# Shaping a minibinder against ribosomal protein uS15c

The target is uS15c from Welwitschia mirabilis, a protein of the chloroplast ribosome's small subunit. Its binding site is mostly helical, with positively charged lysines and arginines surrounding leucines, isoleucines and tyrosines.

Target sequence: MTNMTNQISNNTGSVQSQVRFLTDRIQKLSRHLGTHKKDFSCQRSIRKLLIKRKRLLLYLYKKDKTGYNQVKS

The starting minibinder, 94 residues long: QLSGEDLAANVIEKGIEELLNDPDEDPDDDEEFVKPEFSSEKQKRLYKVLLKRLDKRAAKIKSPKKRDKYRKWARILLADLSSLLEAIVKAANQ

All structures and binding outcomes here are computed rather than measured.

The binder's helix 1 runs past target Q43, R47 and I51. The following loop covers target K54, R55, L58 and Y61, while helix 3 lies against target I26, L50 and R53. Each candidate makes one or more swaps in the working design, the best binder so far.

## Helix 3 and the binder's loops

Computationally, the first candidate, carrying F33E, D55N and D80E, binds comparably to the starting design. In the loop, F33 rests against target K54, L57, L58, Y61 and Y68, whereas glutamate only grazes Y61. On helix 3, E80 trades a salt bridge with target R53 for a backbone hydrogen bond, and binder position 55 makes no lasting contact either way. The binder shifts and its loop forms new salt bridges with target K54 and K62, which may offset the lost ring.

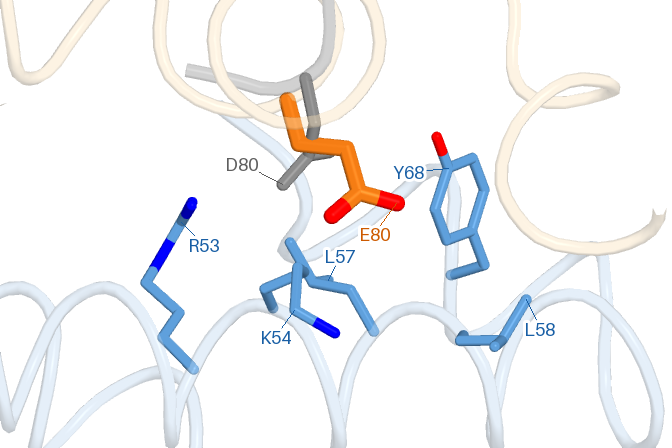
D80E near target R53, K54 and L57, with the old side chain gray, the new one orange and target residues blue. Here and below, any dashes link polar atoms that lie close in one sampled model; the text goes by what most predictions agree on, which may be fewer bonds.

After S83D, the binder is predicted to bind as before. This helix 3 position stays at the margin, skimming target K72 instead of S73. Target K72 switches its salt bridge from binder E37 to D80, plausibly an even exchange.

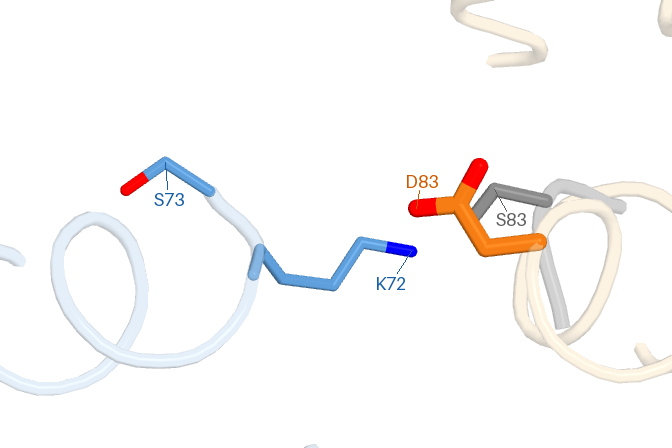
S83D beside target K72 and S73.

Consider Q1S. It leaves predicted binding unchanged. The glutamine at the binder's tip only brushes target K37, and serine finds no lasting partner, so little seems to be at stake.

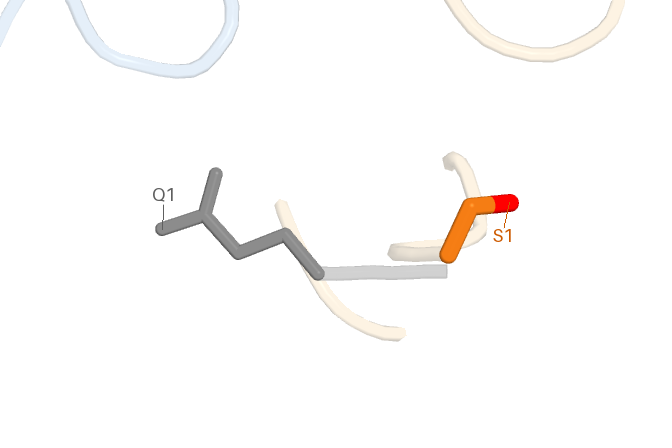
Q1S, with the old binder laid onto the new pose and no target residue near enough to draw.

D29Y with L84Y versus the working design: equivalent in the model. Loop position 29 gives up only faint contacts. On helix 3, tyrosine retains leucine's packing against target I26 and L50, though not R53, and a shift in pose apparently accommodates the ring.

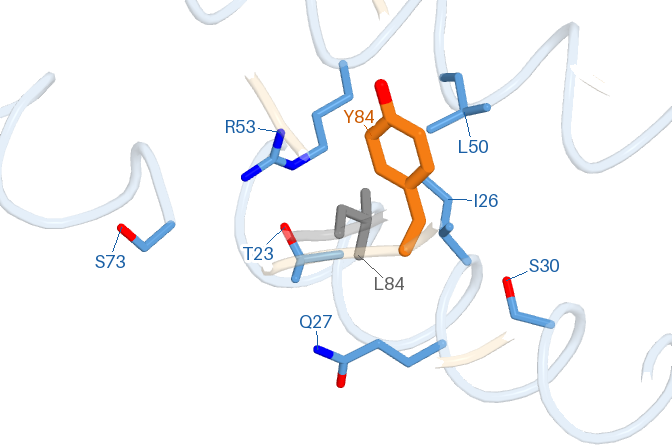
L84Y among target I26, L50 and R53.

The candidate carrying L19W and A92Y is computed to bind less well than the working design. On helix 1, L19 sits against target I51, but tryptophan lies against target K54, R55 and L58. On helix 3, Y92 adds packing with target L33 and K37. The binder moves, and its E25 loses a salt bridge to target R55. The extra bulk may disturb the wider fit, though neither swap can be blamed alone.

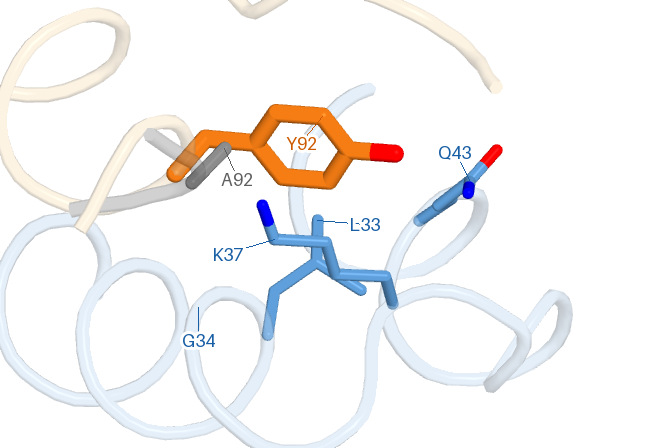
A92Y near target L33, G34 and K37.

## Along the target's helix from R47 to L58

After G15T, D30Y and D80Q, the binder is predicted to bind far more tightly, and this becomes the working design. On helix 1, threonine settles against target I51, which glycine scarcely reaches. In the loop, Y30 replaces a salt bridge to target K54 with a hydrogen bond and packing, while still covering target L58. On helix 3, Q80 gives up the salt bridge to target R53 and makes only light contacts.

Lysine has a long hydrocarbon stem beneath its charge, so an aromatic ring can suit it well. Better packing may explain the gain, but the credit belongs to the three swaps together.

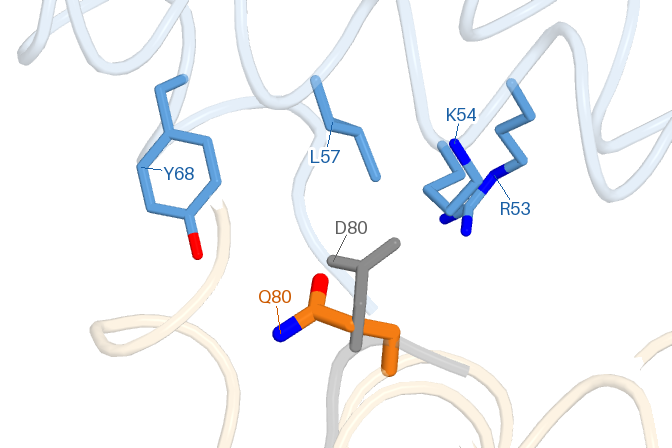
D80Q among target R53, K54, L57 and Y68.

Now take L2I with L84Y. The pair does not change predicted binding. Near the binder's tip, I2 keeps a backbone hydrogen bond to target K37 and adds packing there. Y84 leaves target Q27 and R53 for I46 and L50, and hydrogen-bonds to target S30. Losses elsewhere, including binder D22's salt bridge to target R55, may cancel these gains.

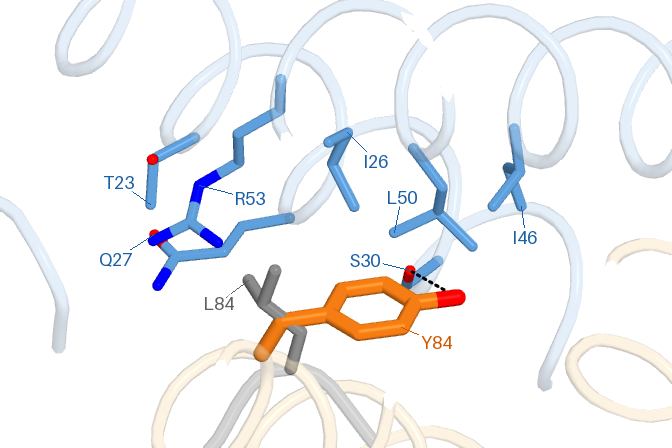
L84Y with target I26, S30, I46 and L50.

E18D versus the working design: stronger in the prediction, so the swap is carried forward. Both acids form a salt bridge from helix 1 to target R47, and the shorter aspartate loses glutamate's packing against it. Aspartate may hold the charge pair with less flexibility to give up, but the contacts alone do not explain the gain.

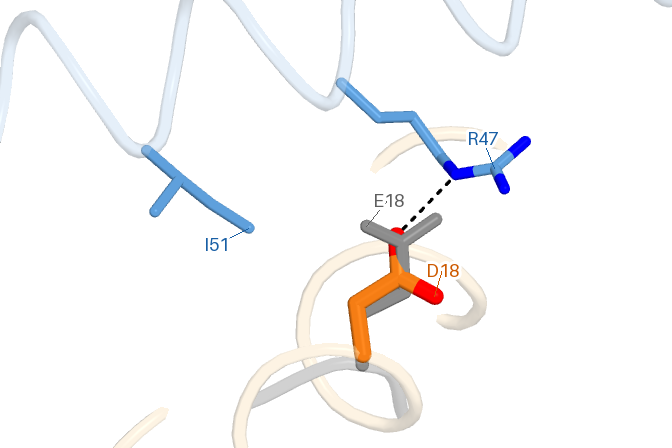
E18D beside target R47 and I51.

## Helix 3 facing target I26

Computationally, the candidate with S83P and L84A is on a par with the working design. L84 lies against target I26, Q27 and R53, whereas the small alanine makes only glancing contacts. Proline sits more firmly against target S73 than serine does, and the binder's loop gains backbone hydrogen bonds to target Y61 and Y68, possibly compensating.

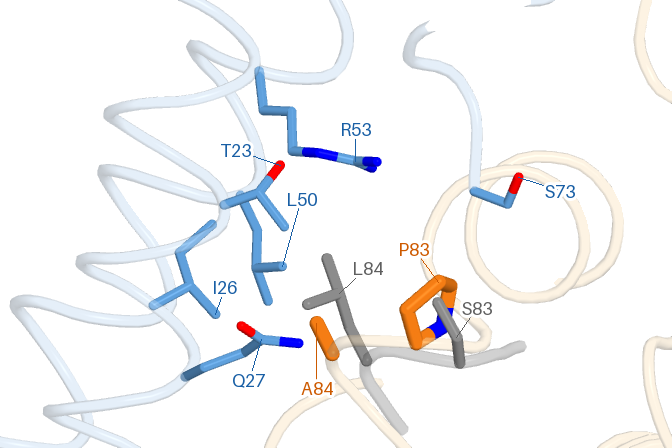
L84A and S83P near target I26, R53 and S73.

After L84A alone, the binder is expected to bind more loosely. Alanine keeps just a faint touch on target I26. This isolated swap suggests that leucine's packing is useful, although accompanying changes can mask its loss.

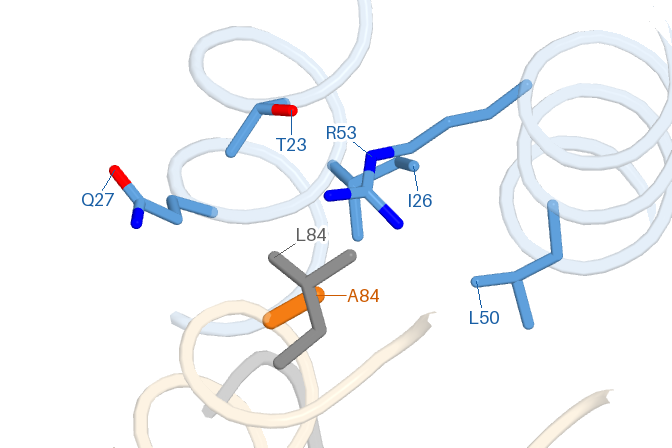
L84A facing target I26, Q27 and R53.

Next comes D29E with L84A. Together they leave modelled binding about where it is. Alanine again sheds leucine's packing, and either acid at loop position 29 merely skims target L58. Binder E32 gains a hydrogen bond to target Y61, but the contacts give no clear reason why this pair fares better than L84A alone.

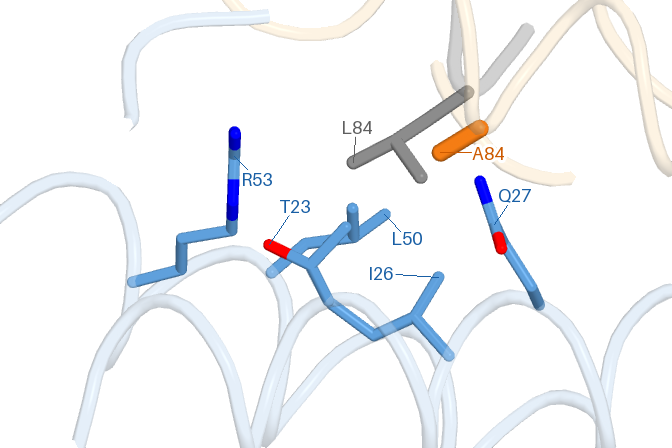
L84A with target I26, Q27, L50 and R53.

## Around target L50, K54 and Y61

Y30Q, E32W and Q80D versus the working design: weaker, by prediction. Q30 preserves the hydrogen bond to target K54 but lacks tyrosine's packing against it. Position 32 moves from target Y61 to K54 and L58, while its neighbor F33 loses contact with target L57 and L58. D80 exchanges a hydrogen bond to target Y68 for a backbone one to R53. Disrupted loop packing is a plausible cause, though the returning aspartate may also contribute.

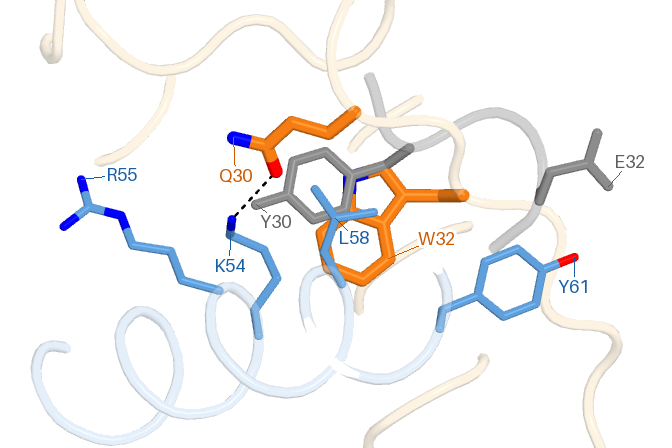
Y30Q and E32W near target K54, L58 and Y61.

The candidate carrying L81N and S83P is computed to bind slightly better, and it becomes the working design. On helix 3, asparagine maintains leucine's contact with target L50 and adds a hydrogen bond to target R53. P83 has no steady partner, where serine grazes target S73. An amide seems suited to this border between nonpolar and charged surface, but its effect is not separated from the proline's.

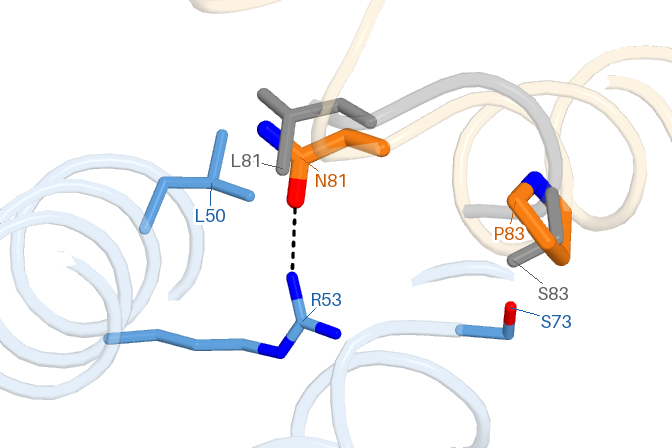
L81N and S83P beside target L50, R53 and S73.

After D29E, predicted binding stays much the same. The longer side chain keeps its charge and still only brushes target L58, consistent with a peripheral loop position.

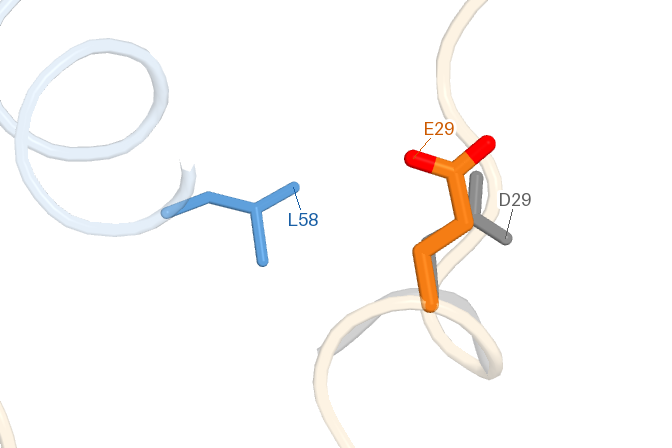
D29E near target L58.

Turn to T15G, L77M and Q80D. The combination hurts predicted binding. Glycine gives up threonine's packing against target I51, although M77 on helix 3 now reaches target L50 and I51, where leucine only grazes K54. D80 leaves target K54 and L57 for Y68 and K72. Binder L19, E25 and Y30 also lose interactions with target K54, so a looser hold on that lysine may be part of the cost.

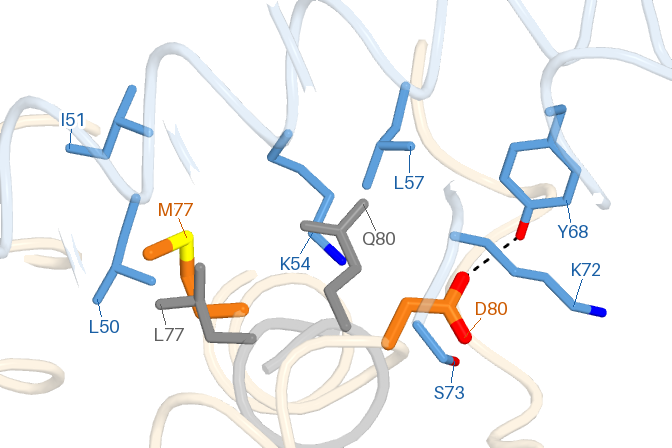
Q80D and L77M among target L50, I51, K54, Y68 and K72.

N81I with L84Q versus the working design: computationally equivalent. Isoleucine stays against target L50, but its side chain cannot hydrogen-bond to target R53. Glutamine keeps contact with target I26 and exchanges Q27 and R53 for L50. Both positions appear to tolerate a change in polarity when some packing remains.

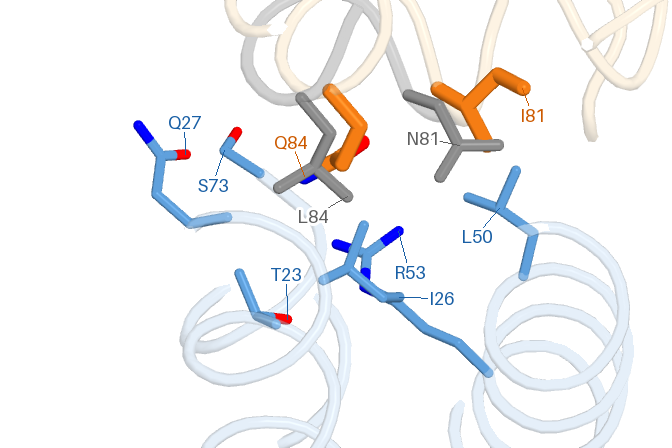
L84Q and N81I near target I26, L50 and R53.

In the model, the candidate carrying L7N, E32V and F33L binds about as well as the working design. On helix 1, asparagine loosens leucine's contacts with target L33 and K37. In the loop, valine sits closer against target Y61 than glutamate does, and the new leucine keeps target L58 and Y61 while adding L57 and Y68. Gains in the loop may balance the loss on helix 1.

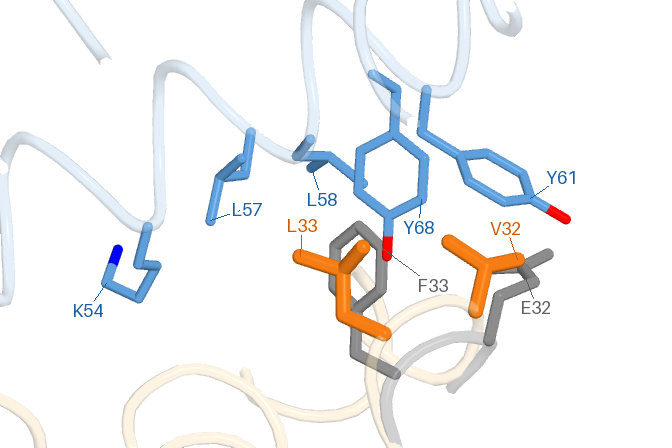
F33L and E32V with target L57, L58, Y61 and Y68.

## The whole interface

The best design carries G15T, E18D, D30Y, D80Q, L81N and S83P, and is predicted to bind far better than the start.

Its sequence: QLSGEDLAANVIEKTIEDLLNDPDEDPDDYEEFVKPEFSSEKQKRLYKVLLKRLDKRAAKIKSPKKRDKYRKWARILLAQNSPLLEAIVKAANQ

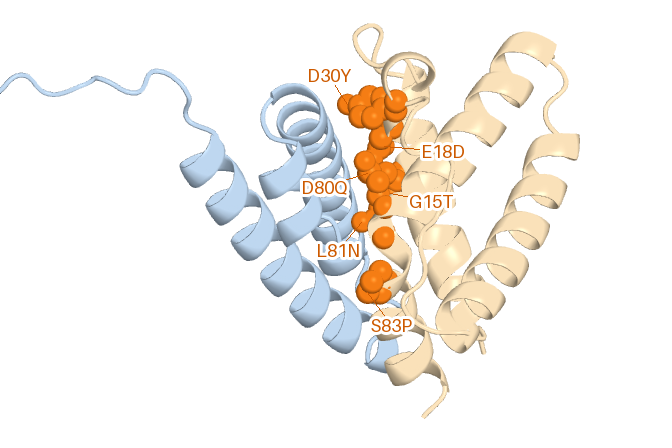
The final complex, with the target pale blue, the binder pale orange and side chains that differ from the start as orange spheres.

The predictions favor a binder that combines charge pairing with close packing. On helix 1, that means threonine at 15 and leucine at 19 against target I51, and aspartate at 18 opposite target R47, the only gain traced to a single swap. In the loop, they favor tyrosine at 30 across target K54 and L58, with acids at 22 and 25 near target R55. A hydrophobic residue at 33 covers target L58 and Y61, though it is not indispensable.

On helix 3, the favored set is a neutral glutamine at 80, a side chain at 81 that reaches target L50, and one at 84 large enough to rest against target I26. Binder positions 1 and 29 seem to offer little.

The predictions discourage alanine at 84 on its own, bulky aromatics at 19 and 92 together, and aspartate at 80 in combinations that remove T15 or Y30. Despite this target's positive charge, they favor packing against the stems of its basic residues and their nonpolar neighbors over simply supplying more acids.